Side-chain replacements in a minibinder against NHP2-like protein 1

The target, eukaryotic NHP2-like protein 1: MTEADVNPKAYPLADAQLTKTLLDLVQQSCNYKQLRKGANEATKTLNRGISEFIVMAADAEPLEIILHLPLLCEDKNVPYVFVRSKQALGRACGVSRPVIACSVTIKEGSQLKPQIQSVQQSIERLLV

The starting minibinder, 63 residues long: SSEWKERRRRRILEASFAVLKREAAEKGINTDELERRFREALEEGDIDAAAEVLAEMLDLIER

In silico complex, binder last:
Amino acid sequence: MTEADVNPKAYPLADAQLTKTLLDLVQQSCNYKQLRKGANEATKTLNRGISEFIVMAADAEPLEIILHLPLLCEDKNVPYVFVRSKQALGRACGVSRPVIACSVTIKEGSQLKPQIQSVQQSIERLLV
Amino acid sequence: SSEWKERRRRRILEASFAVLKREAAEKGINTDELERRFREALEEGDIDAAAEVLAEMLDLIER
Repeated sequence: MTEADVNPKAYPLADAQLTKTLLDLVQQSCNYKQLRKGANEATKTLNRGISEFIVMAADAEPLEIILHLPLLCEDKNVPYVFVRSKQALGRACGVSRPVIACSVTIKEGSQLKPQIQSVQQSIERLLV
Repeated sequence: SSEWKERRRRRILEASFAVLKREAAEKGINTDELERRFREALEEGDIDAAAEVLAEMLDLIER
């Protein structure tokens, strides 16, 4: 899937380097029990105010099933970003199925905080 | 203006709900109560409540 083939509503879209960084951090977040997998779980973390940032897959079909997530993120001032592949996101989440959205959650005292903050800044630069 | 933002929010939420309702119907799942709650949330402008309904619909479809 090239950038020209990506649904324009999947904004912002991470480039290849940011995608690698995001997927690595998602995997680490899973290992540290700071990850909720699925669009339903991501929605719940946003409503509960416990999300650090949201990752979505641009090839979700139909994309409309997750477009409420950018809306919630904007309302709650939570960084959000799309990666190209639900298969890749699923692998990063440690499952053998596609994942169309996930939430990296707040955990007090997390050793991942520096990496989370760095990624949040990278995402915020894309949203400007 | 704020009217444009509210129409955009409603349009996005309704599009998501319409897709999830269709997918639930294909699986034989009744969503009448969820639709009532969704419509009430939209009437009140309560996007958190509307989103909670969407999360519950996603839960049902993934079963």

The binder meets the target with its first and third helices. The middle of the target's site is largely nonpolar, formed by Pro62, Ile65, Leu67, His68, Leu71 and Leu72. Around it lie the target's polar Asn40, Thr43 and Asn47 and its charged Lys44, Glu64, Glu74, Asp75 and Lys76. All structures and effects on binding described here come from a prediction model, not from experiments at the bench. Every replacement is in the binder, and each mutant is built on and compared with the running best, initially the starting design.

1. Lys5Arg, Ile47Phe and Ala55Gly together are predicted to weaken binding. Binder position 5 has no stable contact with either side chain. Ile47 rests against the target's Asp75, whereas Phe47 finds no lasting partner, and Gly55 lacks the methyl group that Ala55 sets against target Asn40 and Thr43. The binder's Glu52 gains a hydrogen bond to target Asn47, but its Val19 and Leu58 lose packing, so the losses probably outweigh the gain.

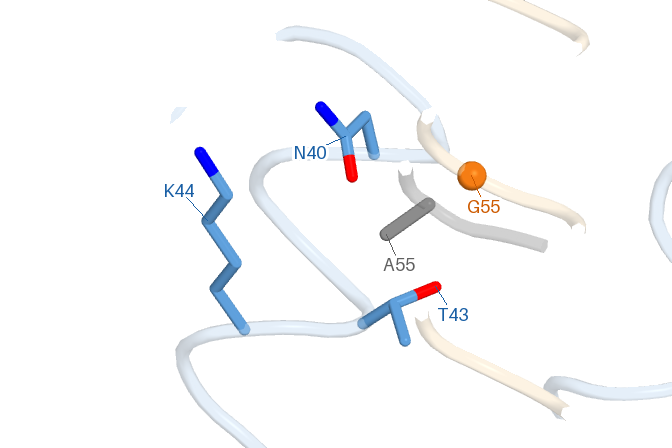
Ala55Gly is shown with the old side chain in gray, the new residue in orange, and target Asn40, Thr43 and Lys44 in blue. Throughout, dashed lines are the polar contacts of just the one model drawn; the text follows the consensus of the predictions, so the two can differ.

2. With Leu54His, Ala55Lys and Leu58Phe, the modelled interaction gets much weaker. The original residues form a nonpolar strip on the third helix that covers target His68, Thr43, Asn40 and Ala39. The mutant cannot be placed reliably, so its contacts are unknown, but the strip may have little room for added bulk and polarity.

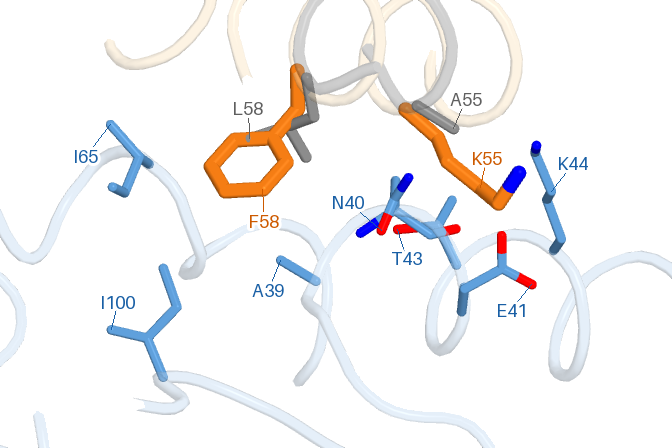
Leu58Phe and Ala55Lys are overlaid on the earlier design's pose beside target Ala39, Asn40, Thr43 and Ile65.

3. Leu20Arg, Asp48Glu and Glu52Asp are predicted to be very damaging. Arg20 trades leucine's packing on target Ile65 for a hydrogen bond to that residue's backbone. Glu48 keeps the salt bridge to target Lys76 and adds packing, while Asp52 hydrogen-bonds to target Asn47. Elsewhere, the binder's Arg9 loses its salt bridge to target Asp75. That loss and the charge brought up to nonpolar Ile65 are plausible costs.

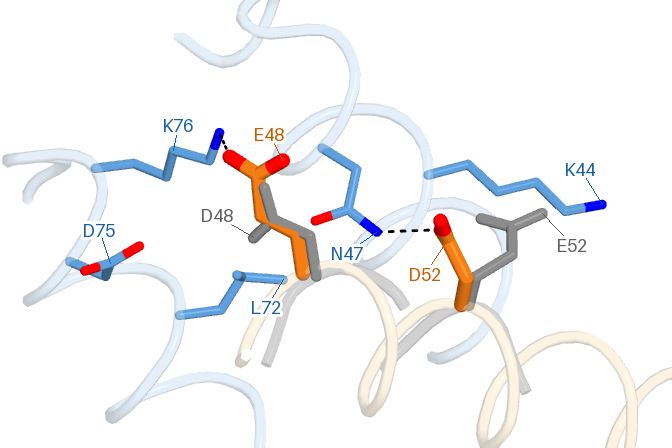
Asp48Glu and Glu52Asp appear with target Lys44, Asn47, Leu72, Asp75 and Lys76.

4. Combining Trp4Ala, Ile47Phe and Asp48Glu is predicted to weaken binding greatly. Binder position 4 makes no lasting contact before or after, Phe47 again gives up the packing on target Asp75, and Glu48 lies along target Asn47 and Lys76. Losing Ile47 is the visible suspect, though the contacts hardly explain so large a drop.

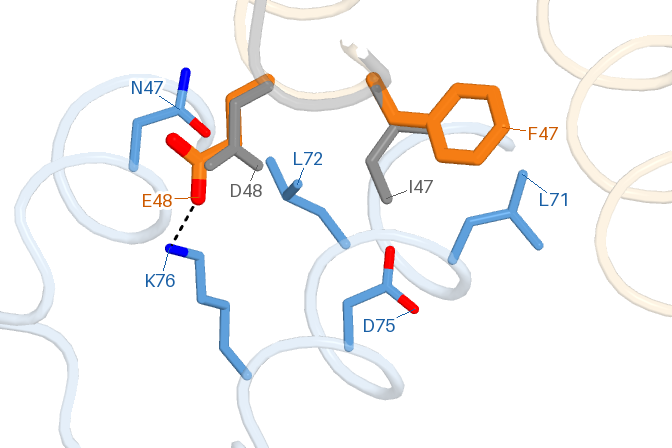
Asp48Glu and Ile47Phe are drawn with target Asn47, Leu71, Leu72, Asp75 and Lys76.

5. Arg8Asn, Val19Arg and Asp48Asn make the modelled interaction far weaker. Asn8 loses arginine's salt bridge to target Glu74, and Asn48 offers target Lys76 a hydrogen bond in place of a salt bridge. Arg19 keeps valine's contacts with target Pro62 and Ile65 and also reaches Glu64, which apparently does not make up for the missing charge pairs.

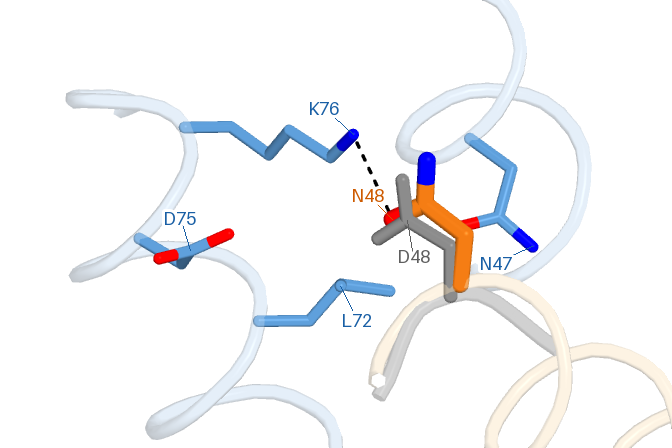
Asp48Asn is shown among target Asn47, Leu72, Asp75 and Lys76.

6. The mutant carrying Ile47Arg, Asp48Gln and Leu54Thr is predicted to bind much more weakly. In the running best, these positions meet target Asp75, Lys76 and His68, respectively. No trustworthy pose emerges for the mutant, so it is only an inference that removing nonpolar bulk and a negative charge loosens the third helix from the site.

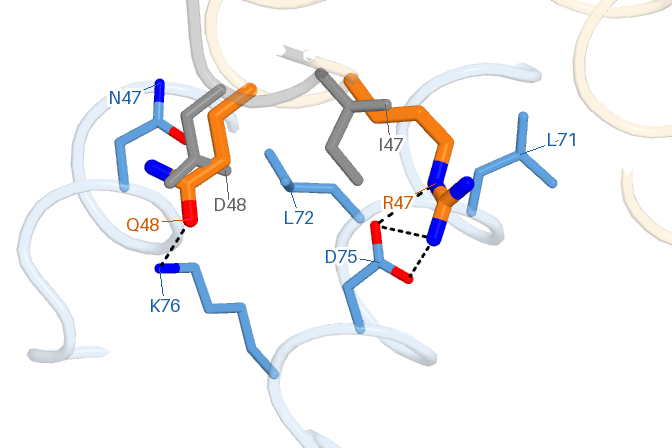
Asp48Gln and Ile47Arg are seen with target Asn47, Leu71, Leu72, Asp75 and Lys76.

7. Ala15His with Ile47Lys is predicted to be severely damaging. Ala15 only grazes target Glu64, while Ile47 packs against target Asp75. A lysine might look like a natural partner for that aspartate, but the model leaves the binder's position uncertain and gives no evidence of such a pair. Either replacement could be responsible.

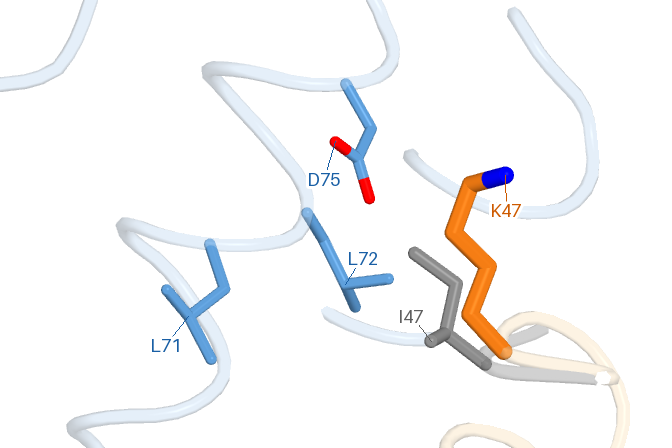
Ile47Lys appears beside target Leu71, Leu72 and Asp75.

8. After Arg9His and Ala51Asn, the modelled interaction gets substantially weaker. His9 still touches target Leu71 but, being shorter and mostly neutral, does not reproduce arginine's salt bridge to target Asp75. Asn51 stays against target Leu72, where a polar amide is probably a poorer match than alanine's methyl group. The salt bridge from binder Asp59 to target Lys44 also disappears.

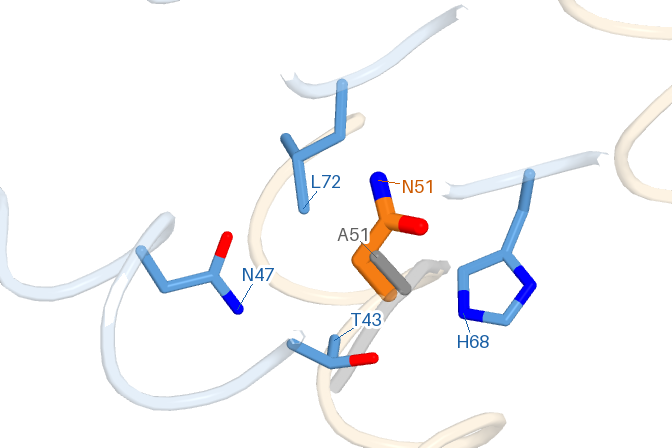
Ala51Asn is drawn with target Thr43, Asn47, His68 and Leu72.

9. Ile12Tyr, Val19Leu and Leu54Phe are predicted to weaken binding sharply. The original side chains cover the middle of the site: Ile12 on target Leu67 and Leu71, Val19 on target Pro62 and Ile65, and Leu54 on target His68. Each replacement is larger, which suggests crowding, although there is no dependable pose in which to check.

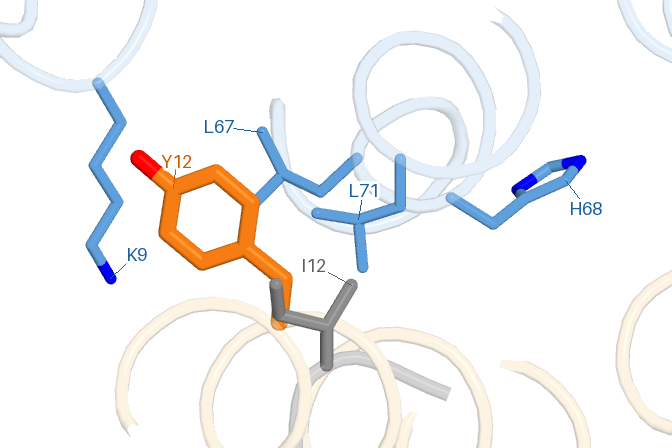
Ile12Tyr is shown with target Lys9, Leu67, His68 and Leu71.

10. Pairing Ser16Ala with Ile47Phe is predicted to be highly damaging. Ser16 hydrogen-bonds to the backbone of target Glu64, and alanine, lacking the hydroxyl, merely brushes that region. Phe47 once more has no stable contact, and binder Arg8 loses its salt bridge to target Glu74. New contacts from binder Ala15 and Glu52 seem to be poor compensation.

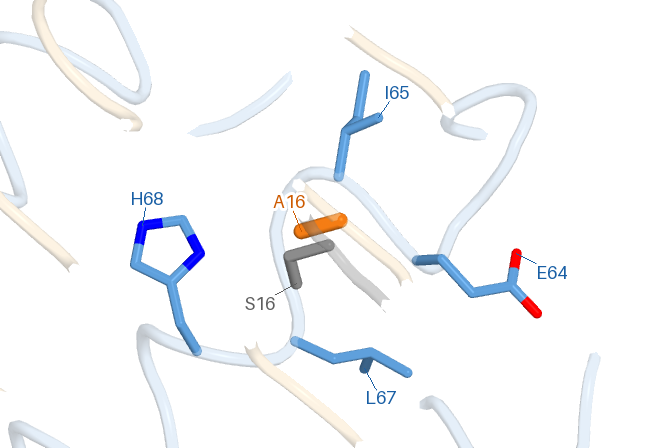
Ser16Ala appears with target Glu64, Ile65, Leu67 and His68.

11. With Ser16Thr and Glu52Gln, the modelled interaction becomes much weaker. Glu52 only skims target Lys44 and Asn47, so suspicion falls on Ser16 and its bond to the target backbone. Threonine keeps the hydroxyl but adds a methyl group that may not fit. This remains tentative, because the mutant has no reliable placement.

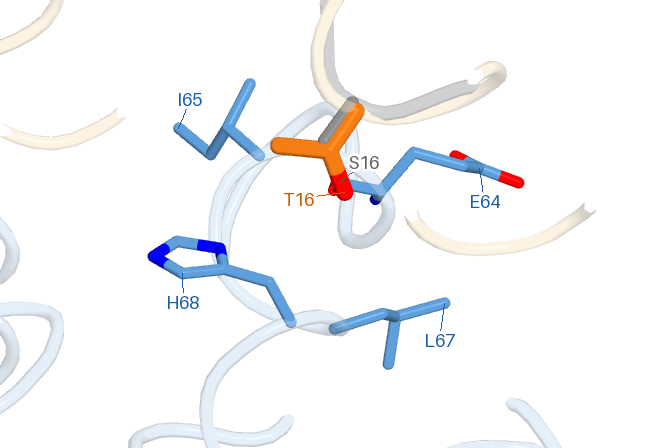
Ser16Thr is seen beside target Glu64, Ile65, Leu67 and His68.

12. Lys5Arg, Asp48Glu and Ala55Gly are predicted to be advantageous, and this mutant replaces the starting design as the running best. Glu48 keeps both its backbone hydrogen bond to target Asn47 and the salt bridge to target Lys76, and its longer side chain now packs against both. Arg5 has no stable contact, and Gly55 gives up alanine's packing. Elsewhere, binder Leu13 gains target Leu71, binder Ala51 gains target His68, and binder Leu58 shifts from target Ala39 and Asn40 to Ile65, which binder Val19 releases. Mutant 1 shares Arg5 and Gly55, so the difference lies in adding Glu48, keeping Ile47, or both. Mutants 3 and 4 show that Glu48 is no guarantee of a gain.

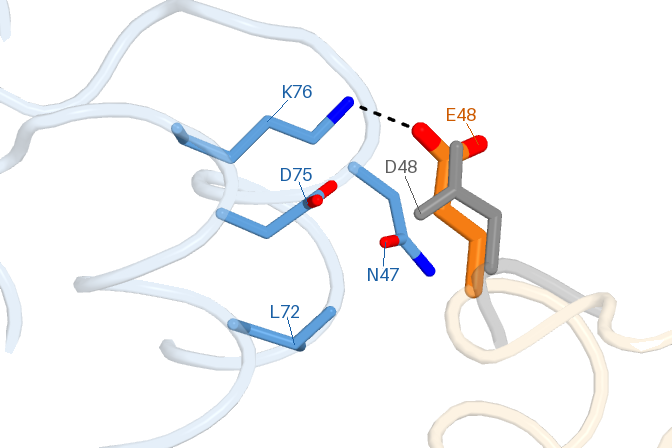
Asp48Glu is drawn with target Asn47, Leu72, Asp75 and Lys76.

13. Ala15Glu and Val19Ile are predicted to strengthen binding further, and both are carried into the running best. Where alanine scarcely reaches the target, Glu15 forms a salt bridge with target Lys9 and packs against target Glu64, despite their like charges. Val19 now touches only target Pro62, whereas isoleucine, with one more carbon, also spans Glu64 and Ile65. The new charge pair and the broader packing may both contribute.

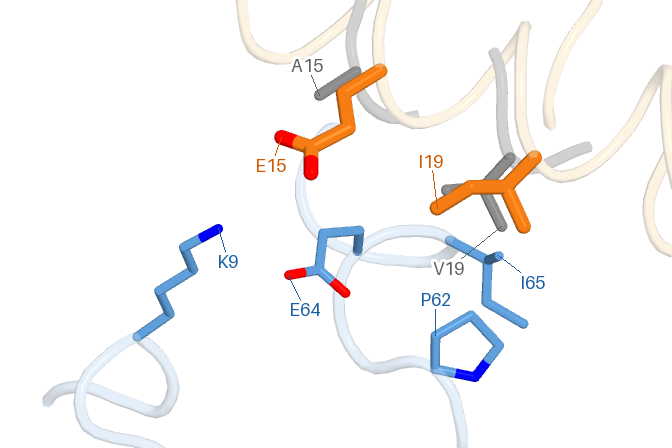
Val19Ile and Ala15Glu are shown with target Lys9, Pro62, Glu64 and Ile65.

14. Ser16Val, Ile47Lys and Ala51Leu leave the modelled interaction far weaker. In the running best, Ser16 bonds to the backbone of target Glu64, Ile47 lies on target Leu72 and Asp75, and Ala51 fits against target His68 and Leu72. The mutant's pose is uncertain, but a missing hydroxyl, an added charge and extra bulk could each disturb these contacts.

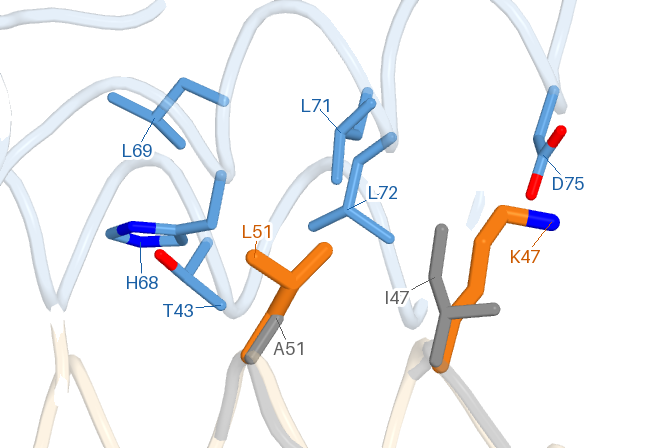
Ala51Leu and Ile47Lys are overlaid on the earlier design's pose near target His68, Leu71, Leu72 and Asp75.

15. Ile19Val with Glu62Gln is predicted to be damaging. Returning to valine loses the contact with target Ile65, and binder Glu15 stops packing against target Glu64. Binder position 62 only exchanges a glancing contact with target Arg97 for one with Ile100. This supports a role for isoleucine's extra carbon, without separating the two replacements.

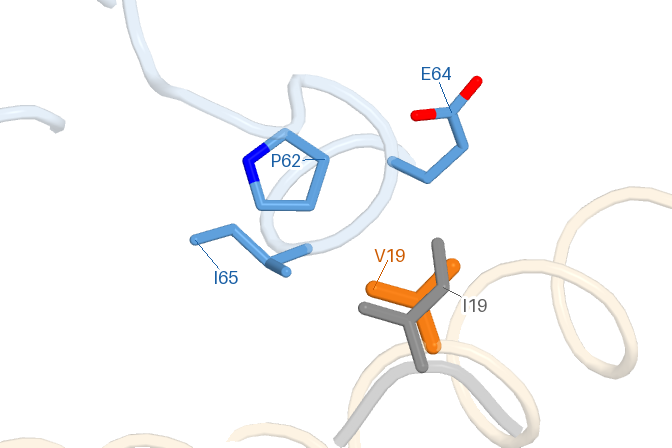
Ile19Val appears with target Pro62, Glu64 and Ile65.

16. Ser16Asn, Ile19Lys and Glu48Ser are predicted to weaken binding markedly. The mutant alters the serine that bonds to the target backbone, puts a charge where Ile19 covers target Pro62 and Ile65, and removes the acidic partner of target Lys76. Any of these could matter, and the model cannot place the binder well enough to say which.

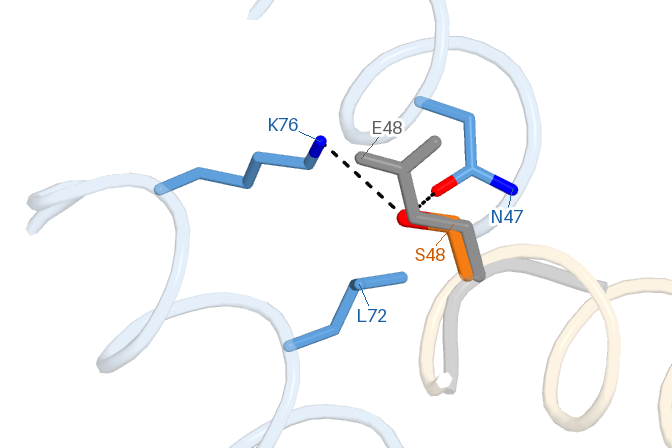
Glu48Ser is seen with target Asn47, Leu72 and Lys76.

The best design overall is mutant 13, which carries Lys5Arg, Ala15Glu, Val19Ile, Asp48Glu and Ala55Gly. Its interface is modelled with confidence, and it is predicted to bind much more strongly than the starting design.

Its sequence: SSEWRERRRRRILEESFAILKREAAEKGINTDELERRFREALEEGDIEAAAEVLGEMLDLIER

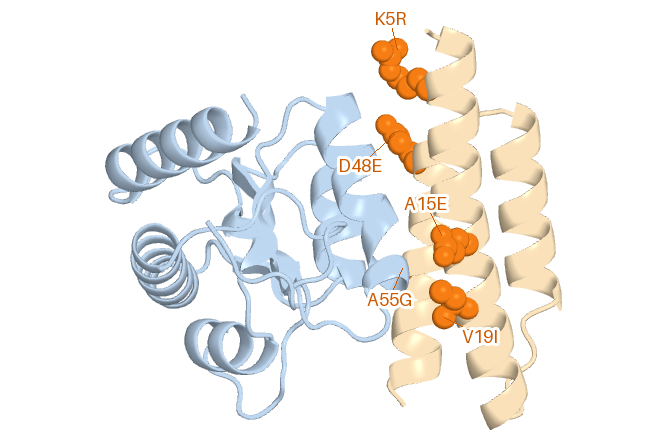
The whole final complex is shown with the target in pale blue, the binder in pale orange, and the side chains that differ from the start as orange spheres.

Against this target, the predictions favor a closely fitted aliphatic centre. On the binder's first helix, Ile12 and Leu13 cover the target's Leu67 and Leu71 patch, while Ile19 and Leu20 cover its Pro62 and Ile65 patch. On the third helix, Ile47, a small Ala51, Leu54 and Leu58 run across target Leu72, His68 and Ile65. Within this centre, binder position 16 appears to want serine, small and able to hydrogen-bond to the backbone of target Glu64.

At the rim, the predictions favor long side chains of complementary charge: binder Arg8 and Arg9 for target Glu74 and Asp75, and binder Glu15 and Glu48 for target Lys9 and Lys76. Binder Asp59 adds a hydrogen bond to target Asn40. They disfavor mutants that remove the charge at binder position 8, 9 or 48, replace Ser16, make position 47 aromatic or basic, or bring aromatic bulk or polar groups into the aliphatic centre. Because every mutant combines replacements, the preference at any single position remains an inference.